Variants of a nanobody against a Mycobacterium DUF2695 protein

The target was the DUF2695 domain-containing protein from Mycobacterium.

Target sequence: MATSSDKERRKQLRDAYKQAEREAGPKLTRIDYEQLEDLLDYLEEQFDEEPCDHSARHAQRWAESRHIAWAGLAPELQEFGGYCDCEIVMNVVPEEVFG

Starting nanobody, numbered sequentially along the chain: AVQLQASGGGFVQPGGSLRLSCAASGFTSGVGPMGWFRQAPGKEREFVSAITGRGGLTYYADSVKGRFTISRDNSKNTVYLQMNSLRAEDTATYYCARGVFSISGDTVTLLSGGVWGQGTQVTVSS

This is the structural model for those sequences.
């Protein structure tokens, strides 16, 4: 049976490994859950009149209007498969991003 | 484990209707994007339809527009494909899928790493 010190050390290592596993995937750090929902709502509204042209023009306009630096946000959206407005709406799922 | 279970296929006469279902289980979120693809004998698998996780936007291949309707019920983690005015060329195995969709011009594909159901057979014949 491991000593008390050894048992605590092994628990600490397991906890660190589980945390690193949870953090291994892509992350969205420039906006939070509610901001992402706002972005998705905004994009869906834009598509009624101005469909996706396979750029992220609407997402960029949203970010600028909320004073969010697009240069920092865009690469994070792309890690989730959001390269254009259509793909952001389709692939960047708040519950999977933040869950 | 994550799973997609497609059902609702069958035999139907031309002009008939079928409704396919795809139940999702084991996913962290029940609101991820979902789509349908089909494969006829001797042909490549092709895109049919997709829906966003929130259900606000839908996409259709040109060959099915106006005849097929995709919808979802997130309380049941299930996506549906209502197929009306069926034609012989709709005969195929229909697969539901979830994952990261690439939408490039008119081309919609599912990137590697997505989850596929086993498929359900739709046969349209006199």
């Amino acid at each position: 049976m491991a000593t008390s010190s050894d048992k605590e050390r092994r628990k600490q290592l397991r906890d660190a490994y589980k945390q690193a596993e949870r953090e291994a995937g892509p992350k969205l750090t420039r906006i939070d859950y509610e901001q992402l929902e706002d972005l998705l709502d905004y994009l869906e509204e834009q598509f009624d009149e101005e469909p996706c042209d396979h750029s992220a023009r609407h997402a960029q306009r949203w970010a600028e209007s909320r004073h969010i630096a697009w240069a920092g946000l865009a690469p994070e959206l792309q890690e989730f498969g959001g390269y254009c407005d259509c793909e952001i709406v389709m692939n960047v799922v708040p519950e999977e991003v933040f869950g | 484990a994550v799973q997609l279970q497609a059902s609702g296929g069958g035999f139907v006469q031309p002009g008939g209707s079928l409704r396919l279902s795809c139940a999702a289980s084991g996913f962290t979120s029940g609101v991820g994007p979902m789509g349908w693809f089909r494969q006829a004998p001797g042909k490549e698998r092709e895109f049919v339809s997709a829906i966003t996780g929130r259900g606000g936007l839908t996409y259709y291949a040109d060959s099915v527009k106006g005849r097929f309707t995709i919808s979802r019920d997130n309380s049941k983690n299930t996506v549906y494909l209502q197929m009306n005015s069926l034609r012989a060329e709709d005969t195929a195995t229909y697969y539901c899928a979830r994952g990261v969709f690439s939408i490039s011009g008119d081309t919609v594909t599912l990137l590697s790493g997505g989850v596929w159901g086993q498929g359900t057979q739709v046969t349209v014949s006199s």

All structures and outcomes described here were predicted by computation, and none was measured in an experiment.

The first variant carried R54N in the binder's CDR2. The arginine lay against target L40 and formed salt bridges with D41 and E44. The mutation was predicted to leave the stability of the complex about where it was, and the starting design was kept. The asparagine only grazed target E44, which suggested that the salt bridges contributed little overall, as can happen when charged groups are also well solvated by water.

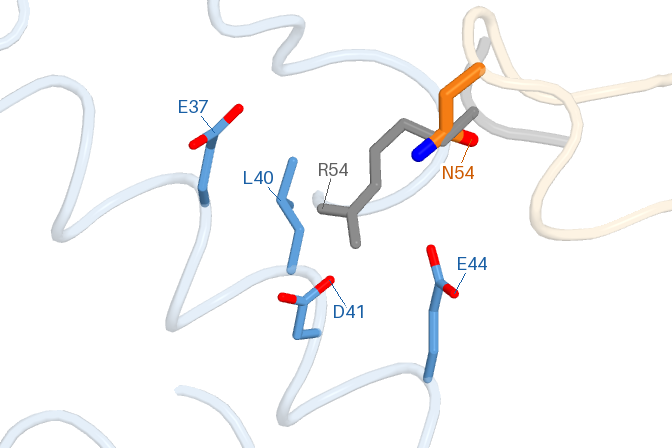
R54N near target E37, L40, D41 and E44, with the old side chain in gray, the new one in orange and target residues in blue. The close-ups each come from a single predicted structure, whose polar contacts are dashed; the text goes by what most predictions agree on, which may be fewer bonds.

A50F, also in CDR2, replaced an alanine that only just reached target M90. It was expected to reduce affinity and was set aside. The phenylalanine packed against M90 and binder P33 gained target V93, but binder S29, V31 and L57 lost their contacts with target E96, E95 and E44, respectively. The ring probably made room for itself at the expense of the surrounding fit.

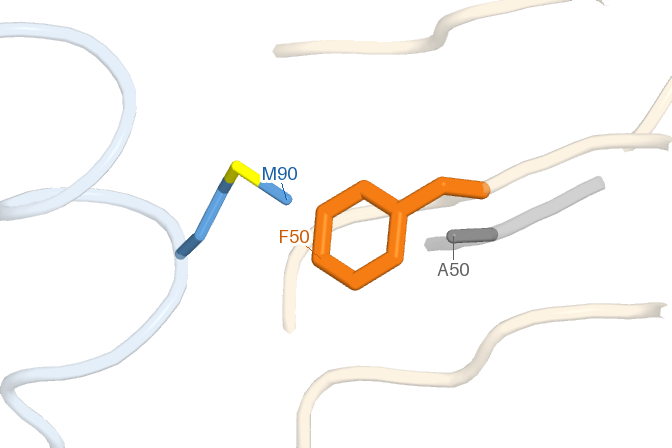
A50F beside target M90.

R54K exchanged the arginine that met target L40, D41 and E44 for another positive residue. Predicted affinity was essentially unchanged, so arginine stayed. The lysine formed salt bridges with target E37 and E95 instead. This acidic surface seemed to offer a flexible cation alternative partners of similar value.

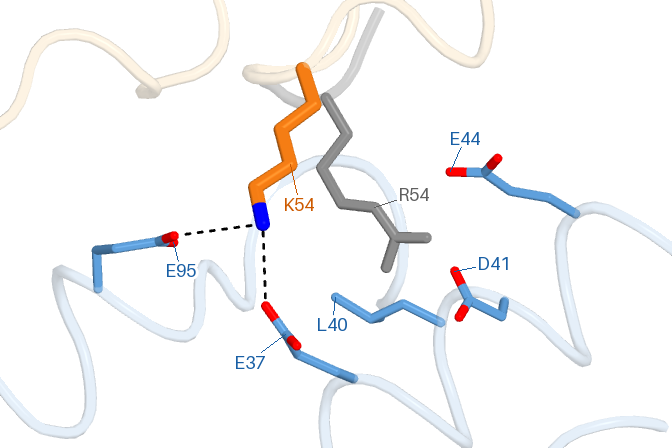
R54K among target E37, L40, D41, E44 and E95.

In CDR3, F101Y added a hydroxyl to a residue that rested on target M90 and made a backbone hydrogen bond to N91. The complex was predicted to be about as stable as before, and the mutation was not kept. Tyrosine preserved those interactions, presumably because the ring and main chain were what mattered. Elsewhere, binder S29 came away from target E96 and binder L57 from target E44, without evident cost.

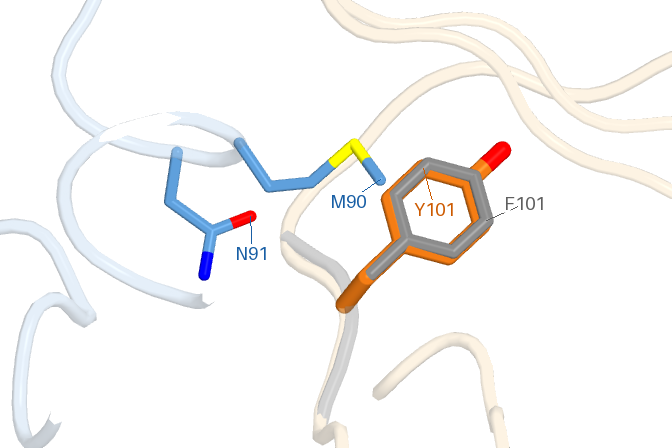
F101Y with target M90 and N91.

T52I altered a CDR2 threonine that sat against target V89 and M90. This was predicted to destabilize the complex severely and was rejected. The variant could not be placed reliably on the target, leaving no contacts to interpret. Despite its hydrophobic neighbours, the position may have needed a compact, polar side chain.

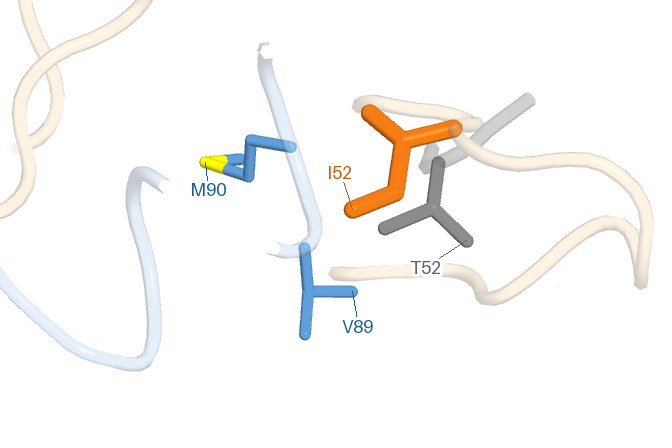
T52I with target V89 and M90.

The CDR1 proline changed by P33T also leaned on target M90. No appreciable change in affinity was expected, and proline was retained. Threonine kept the packing and added a hydrogen bond to the M90 backbone. That bond may only have repaid the cost of desolvating a hydroxyl and giving up proline's rigidity.

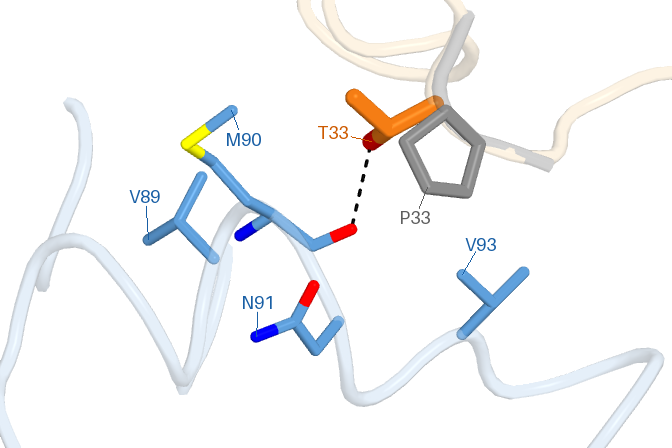
P33T alongside target V89, M90, N91 and V93.

I103R put a long, charged side chain into CDR3, where isoleucine contacted target C86, E87 and M90 and made a backbone hydrogen bond to E87. Expected affinity fell sharply, and the variant was dropped. No dependable binding arrangement emerged. Although E87 offered an opposite charge, arginine was probably too long and polar for the patch formed by C86 and M90.

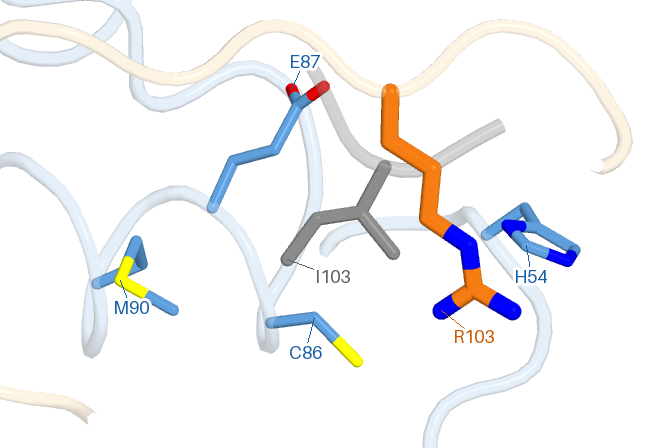
I103R with target H54, C86, E87 and M90.

G56T gave a side chain to a CDR2 glycine that had only brushed target E44. It was predicted to stabilize the complex, and this variant became the best design so far. The threonine both packed against E44 and hydrogen-bonded to it. A short hydroxyl-bearing side chain likely suited the spot because it could reach the glutamate without displacing other contacts.

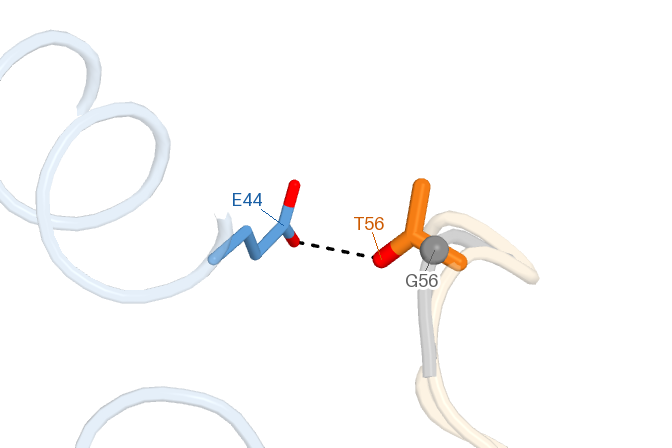
G56T next to target E44.

On that background, G53N changed another CDR2 glycine, one with no consistent target contact. The predicted effect on stability was negligible, so glycine remained. Asparagine reached target V93, while binder V31 lost target E95 and binder V100 lost target N91. The gain and the losses may have roughly cancelled.

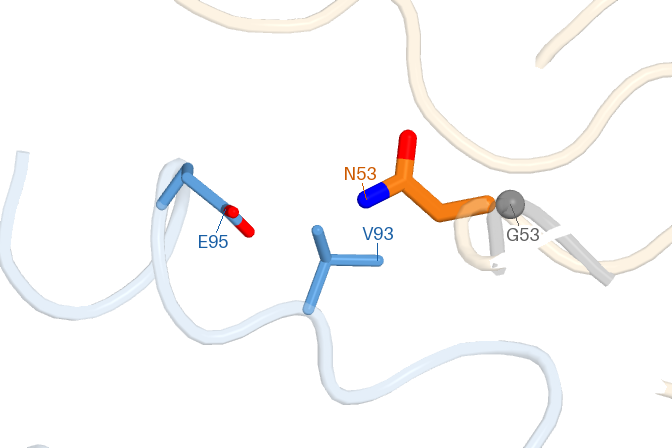
G53N near target V93 and E95.

P33Y placed an aromatic ring at the CDR1 proline that rested on target M90. It was expected to reduce affinity greatly and was discarded. The modelled placement was too uncertain to give contacts. Since threonine had been tolerated here, the likeliest problem was the size of tyrosine so close to the target.

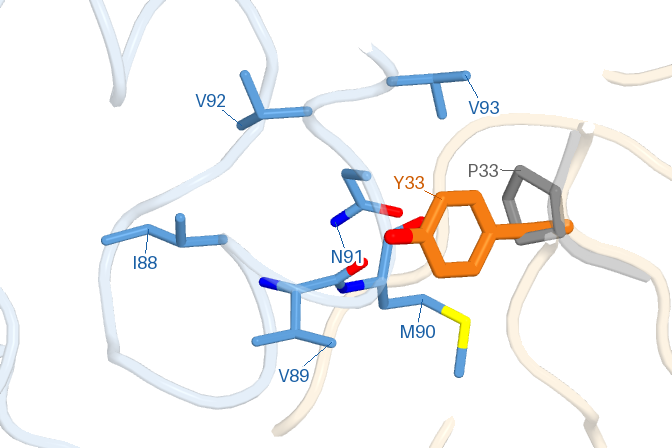
P33Y laid onto the earlier design's pose, with target residues I88 through V93.

The next variant combined S29H in CDR1 with Y59H in CDR2. In the best design so far, the serine made only glancing contact with target E95 and E96, and the tyrosine lay on target M90. Together the mutations were expected to enhance affinity, and both were carried forward with G56T. Binder H29 packed against E95 and E96 and hydrogen-bonded to E96, while H59 kept the M90 contact and binder L57 lost target E44. Histidine's longer reach toward the glutamates was a plausible explanation, but neither mutation was tested alone, so the credit could not be assigned.

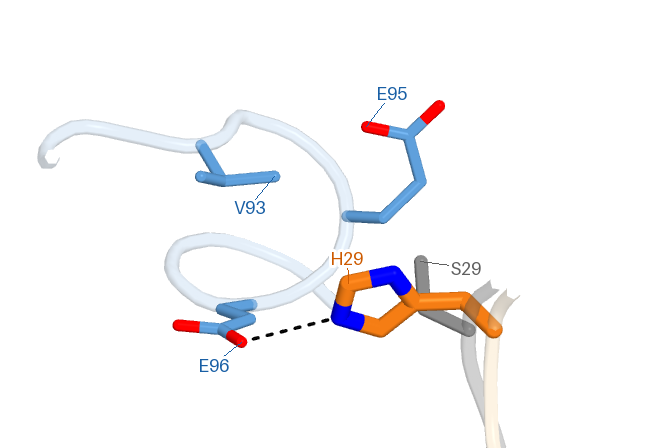
S29H with target V93, E95 and E96.

G99Y replaced a CDR3 glycine that scarcely met target N91. A large destabilization of the complex was predicted, and glycine was kept. With no trustworthy model of the bound variant, the cause remained open. The loop may have needed glycine's backbone freedom, or simply lacked room for a ring.

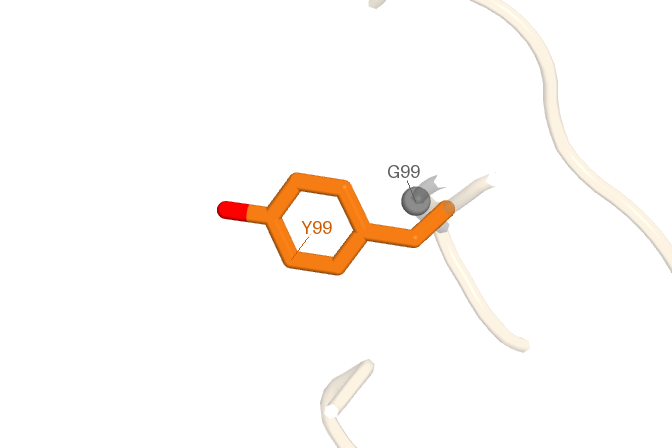
G99Y laid onto the earlier design's pose, with no target residue near enough to be drawn.

R54Y returned to the CDR2 arginine that lay along target L40 and paired with D41 and E44. The mutation was expected to reduce affinity markedly and was not adopted. In place of those contacts, tyrosine packed against target E95 and hydrogen-bonded to it. Losing the salt bridges was unlikely to be the whole explanation, because asparagine had been tolerated in the starting design. More probably, a bulky, rigid ring fitted this acidic region poorly.

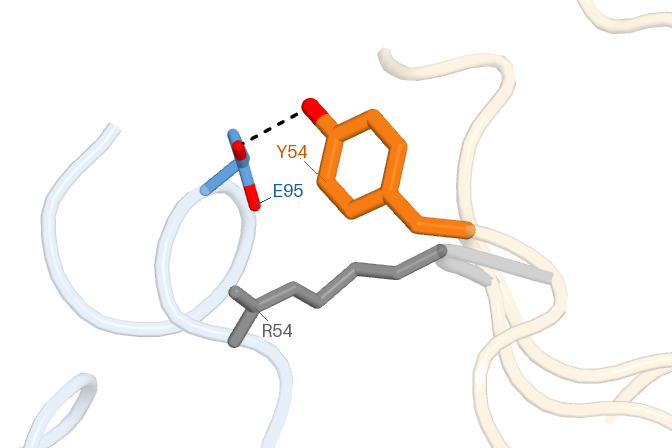
R54Y near target E95, with the old binder laid onto the new pose.

R54Y was then paired with I103T, changing both that arginine and the CDR3 isoleucine that touched target C86, E87 and M90. The pair was predicted to destabilize the complex strongly, and neither mutation was kept. The binder shifted on the target, with its Y54 hydrogen-bonded to target E95. Binder T103 packed against target E87 and made backbone hydrogen bonds to target H54 and E87, but lacked the contacts with C86 and M90. Binder G105 also lost its backbone hydrogen bond to target H54. The reduced hydrophobic packing may have hurt, but R54Y was already very unfavorable alone, so the effect of I103T was unclear.

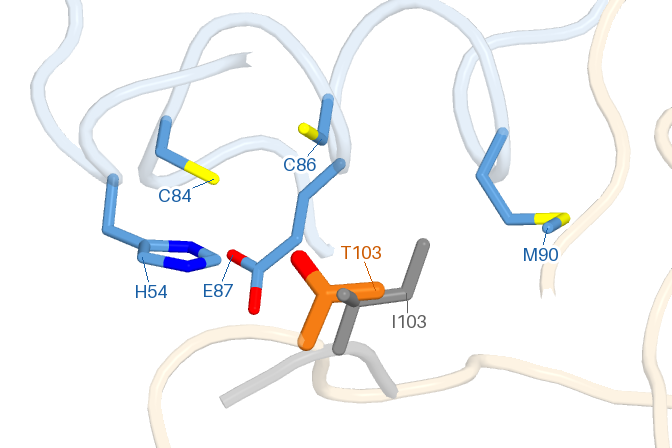
I103T among target H54, C84, C86, E87 and M90.

I51E introduced a negative charge at a CDR2 isoleucine in marginal contact with target M90. Predicted affinity was much reduced, and isoleucine stayed. The glutamate's contact with M90 was just as marginal, so the interface did not explain the result. This position usually points into a nanobody's core, where a charge could disturb the support for CDR2.

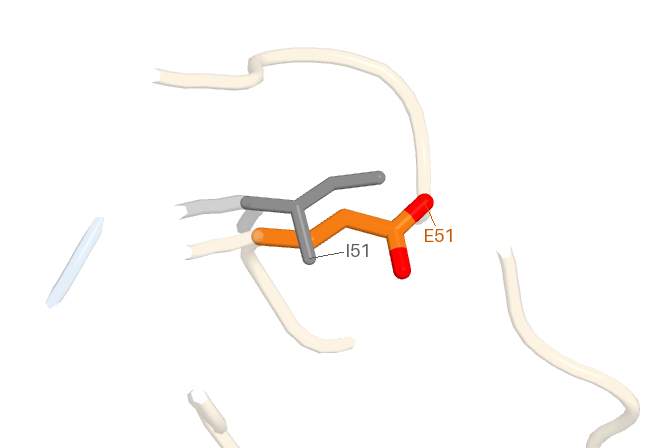
I51E, with no target residue close enough to be shown.

T52N substituted an amide for the CDR2 threonine lying against target V89 and M90. It was predicted to stabilize the complex and joined S29H, G56T and Y59H in the best design so far. Asparagine kept that packing and added a hydrogen bond to the V89 backbone. Binder L57 gained contacts with target C86 and M90, although binder G105 lost its backbone hydrogen bond to target H54. The amide probably reached a main-chain partner that threonine was too short to engage and that isoleucine had no polar group to satisfy.

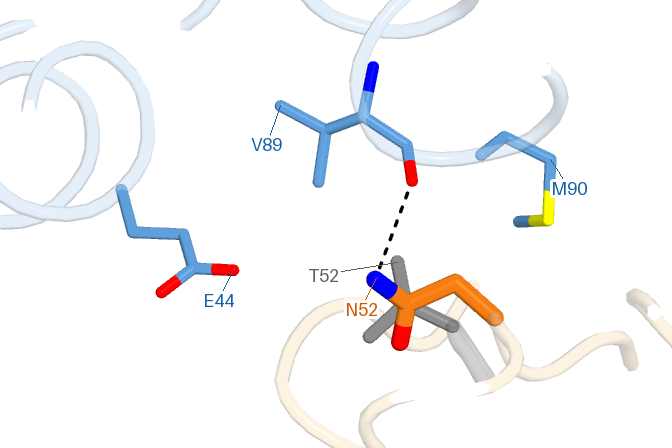
T52N with target E44, V89 and M90.

A50Y enlarged the CDR2 alanine at the edge of target M90. This variant was expected to reduce affinity substantially and was rejected. Tyrosine packed against M90 and hydrogen-bonded to its backbone, and binder R98 gained a salt bridge with target E96. However, binder L57 lost its packing against target F47, C86 and M90. As with phenylalanine, a ring at position 50 appeared to disrupt more than it added.

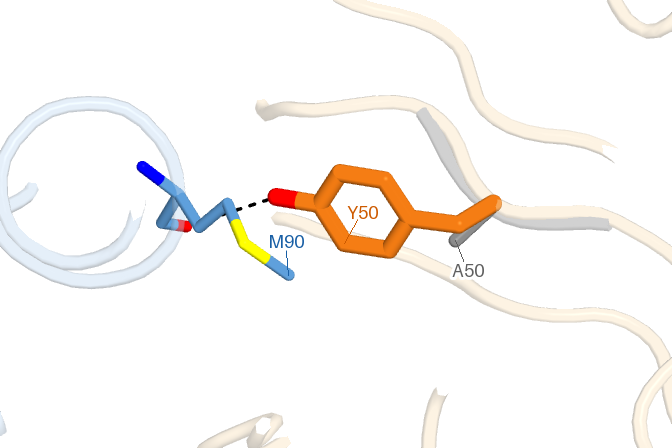
A50Y beside target M90, with the old binder laid onto the new pose.

Another variant joined V31L in CDR1 to T56Y in CDR2. The valine contacted target E95, and the threonine packed against and hydrogen-bonded to target E44. The combination was predicted to destabilize the complex, so both were left out. Leucine still touched E95, while tyrosine lay against target E44 and F47 and hydrogen-bonded to D48 and the E44 backbone. Binder R98 gained a salt bridge with target E96, and binder G105 recovered its backbone hydrogen bond to target H54. These added contacts did not account for the outcome, and either mutation could have been responsible.

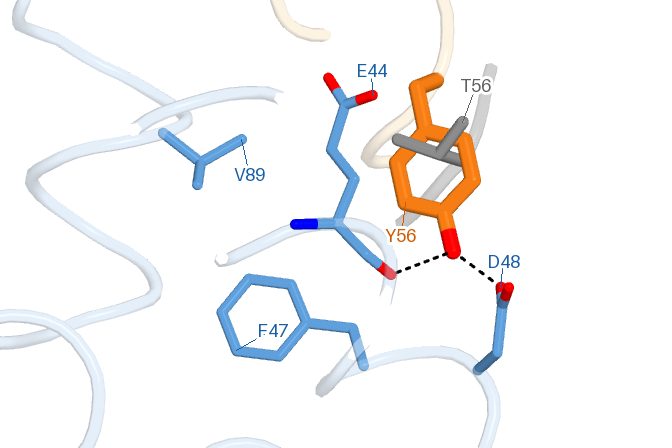
T56Y with target E44, F47, D48 and V89.

N52Y replaced the CDR2 asparagine that packed against target V89 and M90 and bonded to the V89 backbone. A steep reduction in affinity was expected, and asparagine was retained. Tyrosine kept the packing but lost the hydrogen bond. Nearby, binder R54 left target L40 and gained a salt bridge with E37, binder T56 stopped packing against target E44, and binder L57 traded target C86 for E44. The ring seemed to rearrange the CDR2 contacts, consistent with a site suited to a small polar residue.

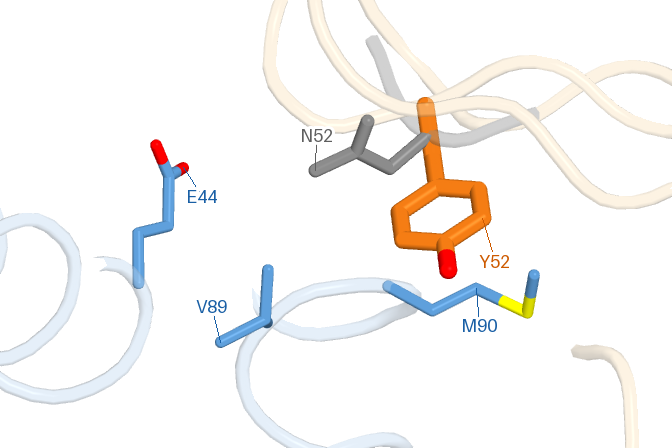
N52Y with target E44, V89 and M90.

The best design overall carried S29H, T52N, G56T and Y59H. It was predicted to form a far more stable complex than the starting design, and its interface was modelled with confidence.

Final sequence: AVQLQASGGGFVQPGGSLRLSCAASGFTHGVGPMGWFRQAPGKEREFVSAINGRGTLTHYADSVKGRFTISRDNSKNTVYLQMNSLRAEDTATYYCARGVFSISGDTVTLLSGGVWGQGTQVTVSS

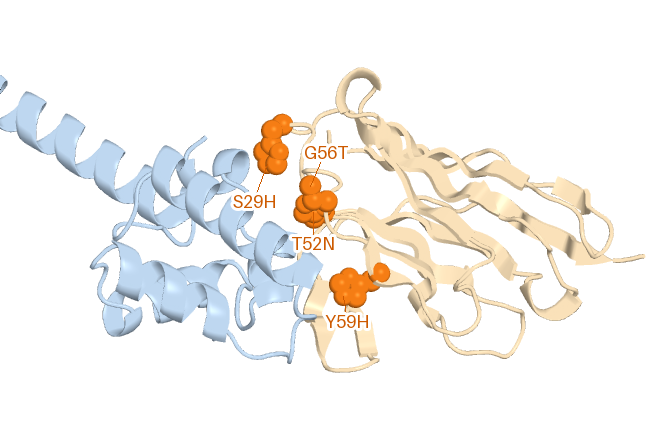
The whole final complex, with the target in pale blue, the binder in pale orange and the side chains that differ from the start as orange spheres.

Taken together, the predictions favored a binder that surrounded target M90 with well-fitted, mostly hydrophobic side chains. In the final design these were P33, L57, F101 and I103, with L57 also covering target F47, C86 and V89. Threonine was tolerated at binder position 33 and tyrosine at 101. CDR3 added backbone hydrogen bonds from F101 to target N91 and from I103 to target E87, and its V100 packed against N91.

Around that centre, the predictions favored compact polar residues within reach of a hydrogen-bond partner: asparagine at binder position 52 for the target V89 backbone, and threonine at 56 for target E44. Histidines at 29 and 59 were favored as a pair, with H29 meeting target E95 and E96 and binder V31 resting on E95. Arginine at binder position 54 complemented target D41 and E44, although lysine and asparagine did about as well.

The predictions disfavored aromatic rings at binder positions 33, 50, 52, 54 and 99, isoleucine at 52, glutamate at 51, arginine at 103, and V31L combined with T56Y. Several of those variants made new contacts and still lost predicted affinity, so a larger side chain was best judged by how well the rest of the interface fitted around it.